# Antibody Fv substitutions against a GYD domain superfamily protein

Target: MPYYVILSTLTDDGRETLKENPERILEVNKEIEKMGIRVIQQFAVLGPYDFVNIVEAPDNITVMKMSVELGSRGTVQLMTMPAISVEELIKSLKV

Starting Fv, each chain numbered sequentially: VH: QVQLVQSGAEVKKPGSSVKVSCKASGGKFKRYIISWVRQAPGQGLEWMGGIRIKKGTPNYAQKFQGRVTITADESTSTAYMELSSLRSEDTAVYYCARVDPDRGMFDFWGQGTLVTVSS VL: DIQMTQSPSSLSASVGDRVTITCRASQSVSLLLNWYQQKPGKAPKLLIYAADYLQSGVPSRFSGSGSGTDFTLTISSLQPEDFATYYCQQSSRNSSTFGQGTKVEIK

Structures and outcomes here are computed rather than measured, with each effect judged by comparing how predicted interfaces score.

## Step 1: VL Y53→N

How does asparagine compare with tyrosine in CDR-L2? The calculation rates them about equally. The tyrosine lies against target E27 and K30, whereas asparagine hydrogen-bonds to K30, perhaps offsetting the lost packing. The starting design is kept.

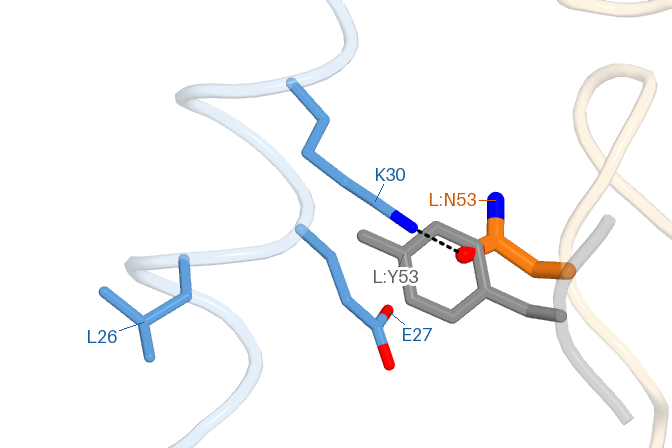
VL Y53→N beside target L26, E27 and K30, with the old side chain gray, the new one orange and target residues blue. Here and below, any dashes link polar atoms that lie close in one sampled model; some don't hold up in repeat predictions, and the text doesn't count them.

## Step 2: VH R103→W

What happens when tryptophan replaces this CDR-H3 arginine? The variant outperforms the start in silico and is carried forward. Arginine forms a salt bridge with target E27 but sits near the like-charged R24. Tryptophan packs against target R24, E27 and E31 and hydrogen-bonds to E27.

The pose also shifts: VH R98 and D100 gain salt bridges to target E20 and R24, respectively, and VH R31 trades a hydrogen bond to target T17 for contact with D12. Relieved repulsion and broader packing probably both help.

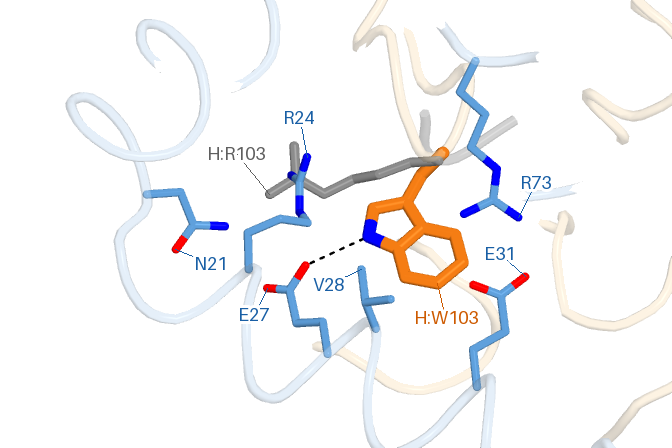
VH R103→W with target R24, E27, E31 and their neighbors.

## Step 3: VH M105→Q + VL Y49→K

What follows from glutamine in CDR-H3 together with lysine in the VL framework? Predicted binding is far weaker, and the pair is dropped. Beforehand, M105 only grazes target R24, while Y49 rests on target E27 and hydrogen-bonds to it and N21. The variant has no reliable pose. Losing the tyrosine may matter, but the two effects cannot be separated.

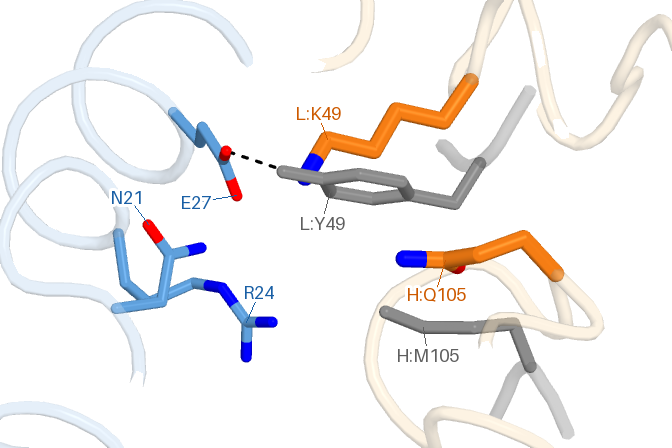
VH M105→Q + VL Y49→K near target N21, R24 and E27.

## Step 4: VH P101→W + VL Y49→P

And tryptophan in CDR-H3 with proline at that framework position? The calculation strongly disfavors them and cannot place the Fv with confidence. In the best design so far, which stands, P101 leans on target T75. Tryptophan might crowd that spot, and proline cannot supply Y49's hydrogen bonds and may distort its strand. Either could be responsible.

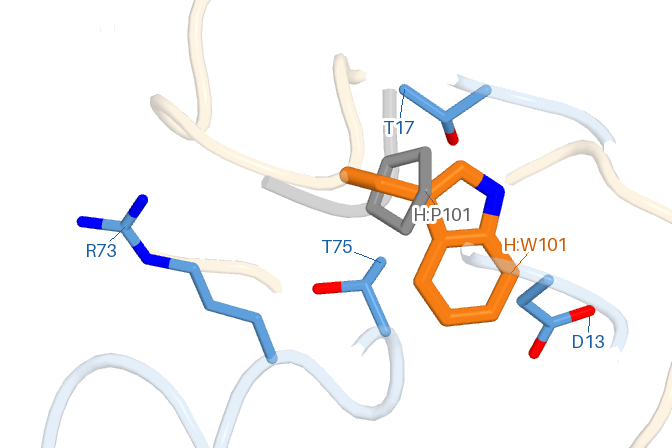
VH P101→W near target D13, T17, R73 and T75.

## Step 5: VL L31→Q

How does glutamine fare in CDR-L1? It is inferior by the score, so leucine stays. Leucine nestles against target E31 and K34, while glutamine just brushes K34, although VL R93 gains contact with target R73. Glutamate and lysine have hydrocarbon stems beneath their charged tips, which plausibly suit a nonpolar partner.

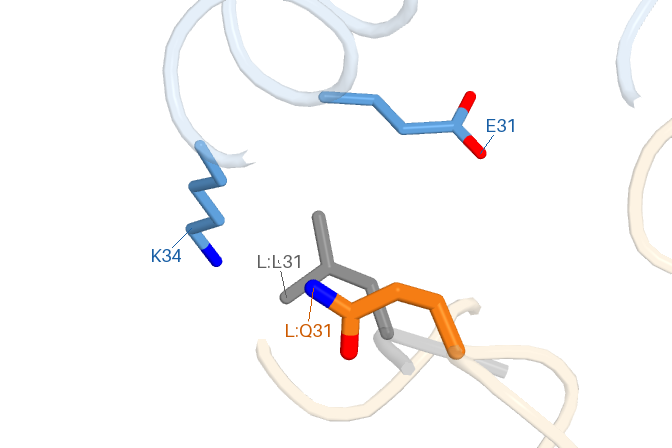
VL L31→Q with target E31 and K34.

## Step 6: VH R31→Y

What does tyrosine do in place of this CDR-H1 arginine? Predicted binding is much stronger, giving a new best design so far. Arginine touches target D12 and E16 and pairs with D12's charge. Tyrosine gives up that salt bridge but spreads across D12, D13 and E16, suggesting that a snug ring matters more than opposite charge on this acidic stretch of helix.

Elsewhere, VH R52 gains a hydrogen bond to the backbone of target R73, VH P101 reaches target T17, and VH K28 nears the like-charged target K19.

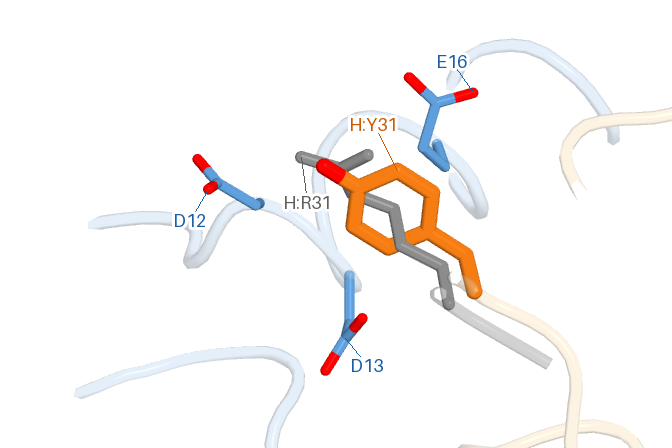
VH R31→Y with target D12, D13 and E16.

## Step 7: VH D102→E

What is the effect of lengthening this CDR-H3 acid by one carbon? The variant underperforms by a wide margin in silico and is set aside. Aspartate forms a salt bridge with target R24, hydrogen-bonds to T75 and makes a backbone hydrogen bond with R73. Glutamate keeps the hydrogen bonds and touches target V28, but its salt bridge moves to R73, and VH P101 loses contact with target T17 and T75. The extra length seems to unseat the loop.

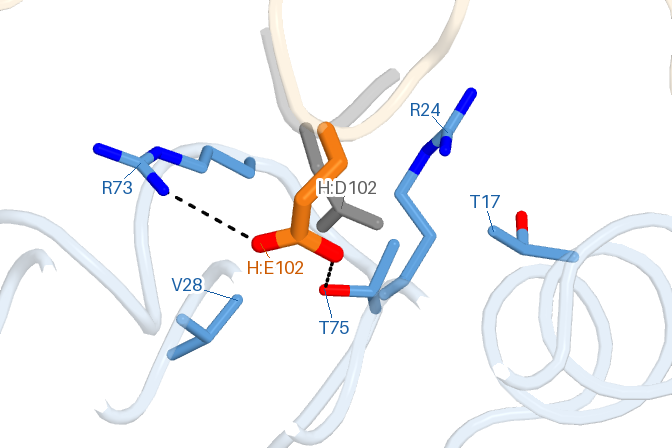
VH D102→E with target T17, R24, V28, R73 and T75.

## Step 8: VH D102→R

What about reversing the charge there? Arginine is heavily disfavored by the calculation, and no dependable pose emerges. It would bring a long, positive side chain to where aspartate sits by target R24 and R73, so repulsion and crowding are likely causes. D102 remains.

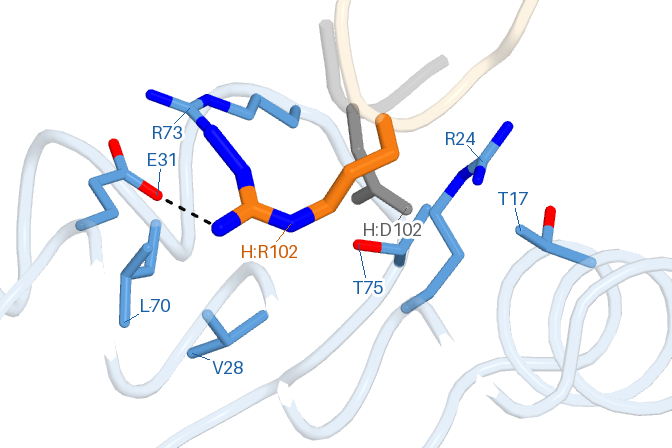
VH D102→R with target R24, R73, T75 and surrounding residues.

## Step 9: VH D100→N

How does a neutral amide compare with this other CDR-H3 aspartate? By the score it is greatly inferior, and it is not kept. D100 forms a salt bridge with target R24, whereas the variant's placement is uncertain. Since the two side chains are nearly the same size, the missing charge is the likeliest explanation.

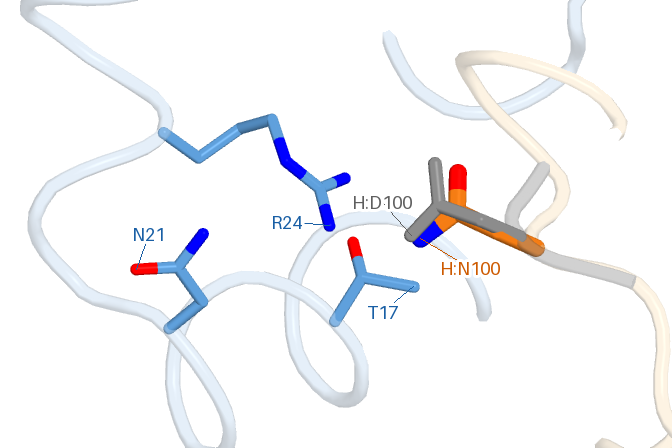
VH D100→N near target T17, N21 and R24.

## Step 10: VH R52→E + VL D52→Q

What comes of altering charges in CDR-H2 and CDR-L2 together? Predicted binding weakens sharply, so neither substitution is retained. VH R52 pairs with target D13 and hydrogen-bonds to R73's backbone, and VL D52 pairs with target K30. The variant lacks a trustworthy pose. Glutamate could repel D13 and glutamine cannot form a salt bridge, but this step isolates neither effect.

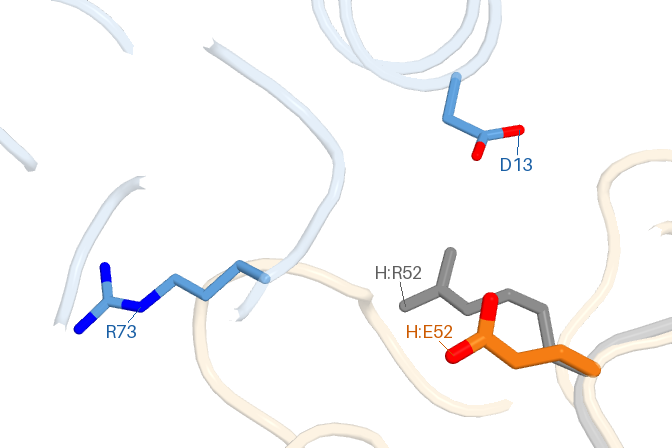
VH R52→E, with the variant laid onto the earlier design's pose, near target D13 and R73.

## Step 11: VH Y31→W

How does a larger ring fare in CDR-H1? Tryptophan badly underperforms tyrosine in silico, and Y31 stays. It still meets target D12 and E16 but loses D13, while VH K28 stops packing against E16. VL D52 gains a salt bridge to target K34. The bulkier ring probably fits this patch less closely.

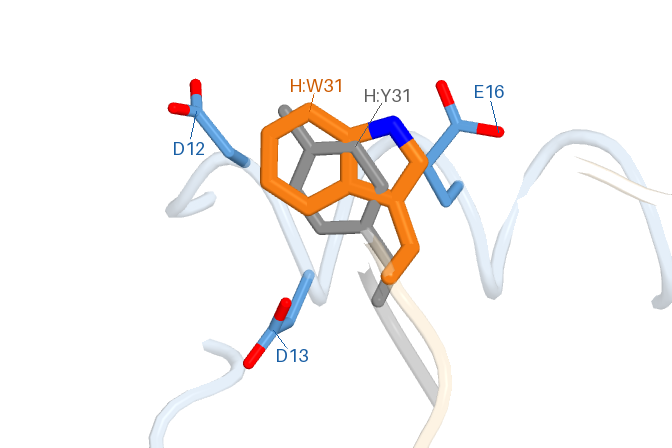
VH Y31→W with target D12, D13 and E16.

## Step 12: VH P101→H + VH W103→F

What do histidine and phenylalanine do together in CDR-H3? The pair is superior by the score and becomes the best design so far. Proline contacts target T17 and T75; histidine keeps T75 and reaches D13 instead of T17. Phenylalanine still covers target R24 and E27, but lacks tryptophan's E31 contact and hydrogen bond to E27. VL D52 also picks up a salt bridge to target K34. Polar histidine may suit acidic D13, though neither substitution can be credited alone.

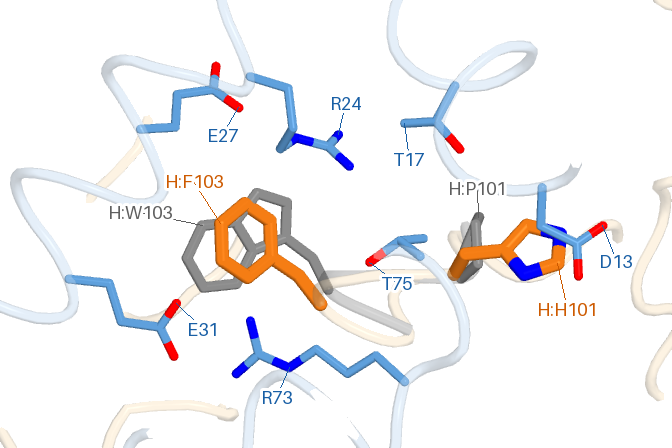
VH P101→H + VH W103→F with target D13, R24, E27, T75 and nearby residues.

## Step 13: VH Y31→F

What changes when this CDR-H1 ring loses its hydroxyl? Predicted binding is essentially the same, and tyrosine is retained. Both rings lie across target D12, D13 and E16, which suggests that ring shape, rather than the hydroxyl, does the work.

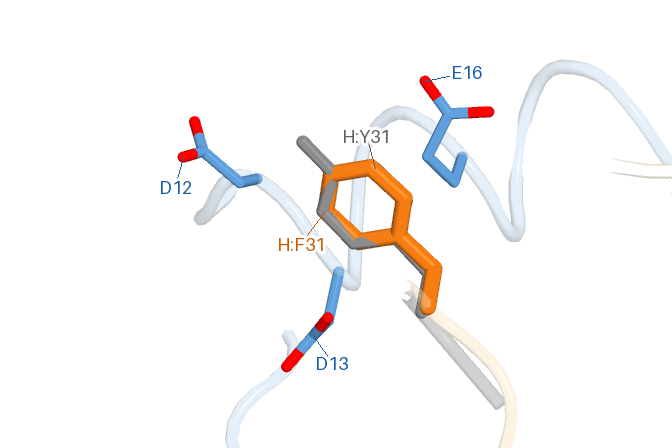
VH Y31→F with target D12, D13 and E16.

## Step 14: VH K54→N

How does asparagine compare with lysine in CDR-H2? The calculation favors neither, so lysine stays. Its salt bridges to target D12 and D13 give way to a hydrogen bond with D13. A neutral polar partner appears sufficient here.

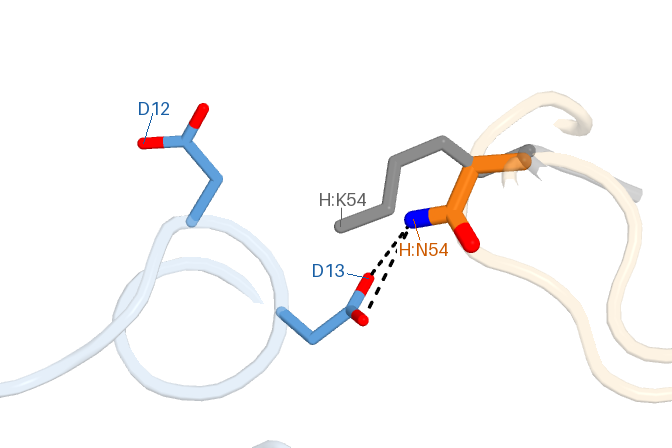
VH K54→N with target D12 and D13.

## Step 15: VH R52→K

What if lysine replaces the nearby CDR-H2 arginine? The two perform alike in silico, and R52 is kept. Arginine forms a salt bridge with target D13, while lysine makes no lasting contact. That bridge may add little, perhaps because VH K54 also engages D13.

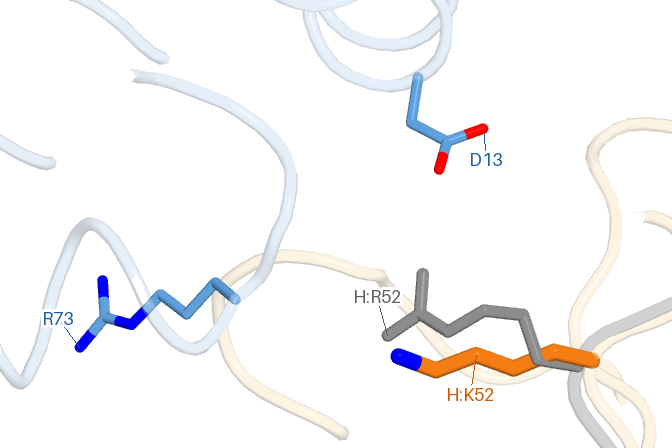
VH R52→K near target D13 and R73.

## Step 16: VL D52→Y

How does tyrosine fare in place of this CDR-L2 aspartate? It is about level by the score and is not adopted. The salt bridge to target K34 becomes a hydrogen bond plus packing on the same lysine, apparently an even exchange.

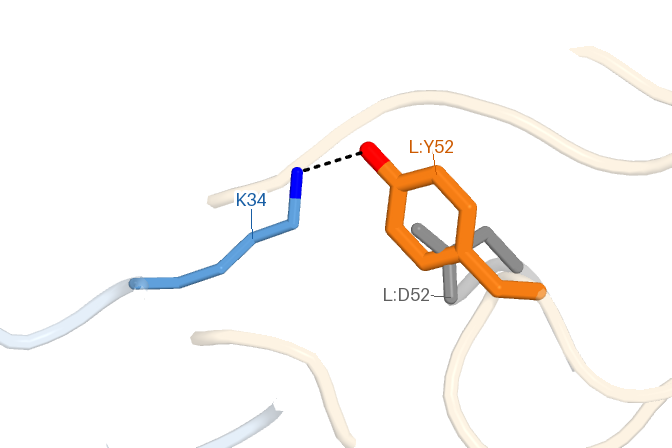
VL D52→Y with target K34.

## The resulting design

The overall best comes from step 12 and carries VH R31→Y + VH P101→H + VH R103→F. Its interface is modelled with confidence, and its predicted binding is far stronger than the start's.

Final Fv: VH: QVQLVQSGAEVKKPGSSVKVSCKASGGKFKYYIISWVRQAPGQGLEWMGGIRIKKGTPNYAQKFQGRVTITADESTSTAYMELSSLRSEDTAVYYCARVDHDFGMFDFWGQGTLVTVSS VL: DIQMTQSPSSLSASVGDRVTITCRASQSVSLLLNWYQQKPGKAPKLLIYAADYLQSGVPSRFSGSGSGTDFTLTISSLQPEDFATYYCQQSSRNSSTFGQGTKVEIK

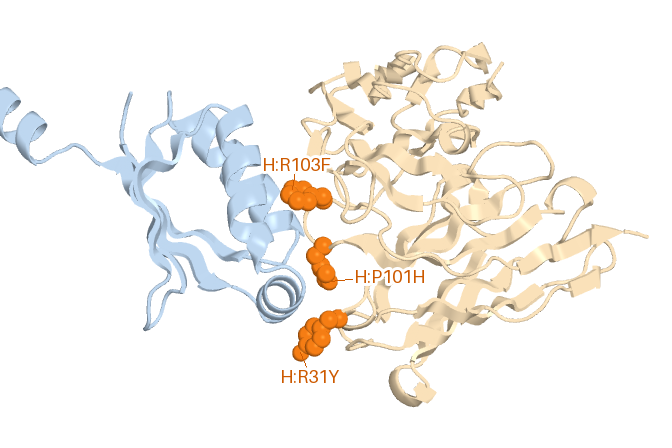
The final complex, with the target pale blue, the binder pale orange and side chains that differ from the start as orange spheres.

## What this target wants

The predictions favor a CDR-H3 built around target R24. That means a negative charge at VH 100, aspartate specifically at VH 102, and an aromatic ring at VH 103 covering target R24 and E27. Histidine at VH 101, against target D13 and T75, is favored in combination with F103.

On either side, the calculations reward packing against charged helical surfaces: tyrosine or phenylalanine at VH 31 over target D12, D13 and E16, and leucine at VL 31 against target E31 and K34. VL Y49, on target E27, seems worth keeping, though it is only ever changed alongside another residue. VH 52, VH 54, VL 52 and VL 53 each tolerate an alternative, without gain.

The predictions argue against neutralizing VH D100, lengthening or reversing VH D102, enlarging VH 31 to tryptophan, or putting glutamine at VL 31. Opposite charge alone is a poor guide, since aromatic rings outperform salt-bridging arginines in silico at both VH 31 and VH 103.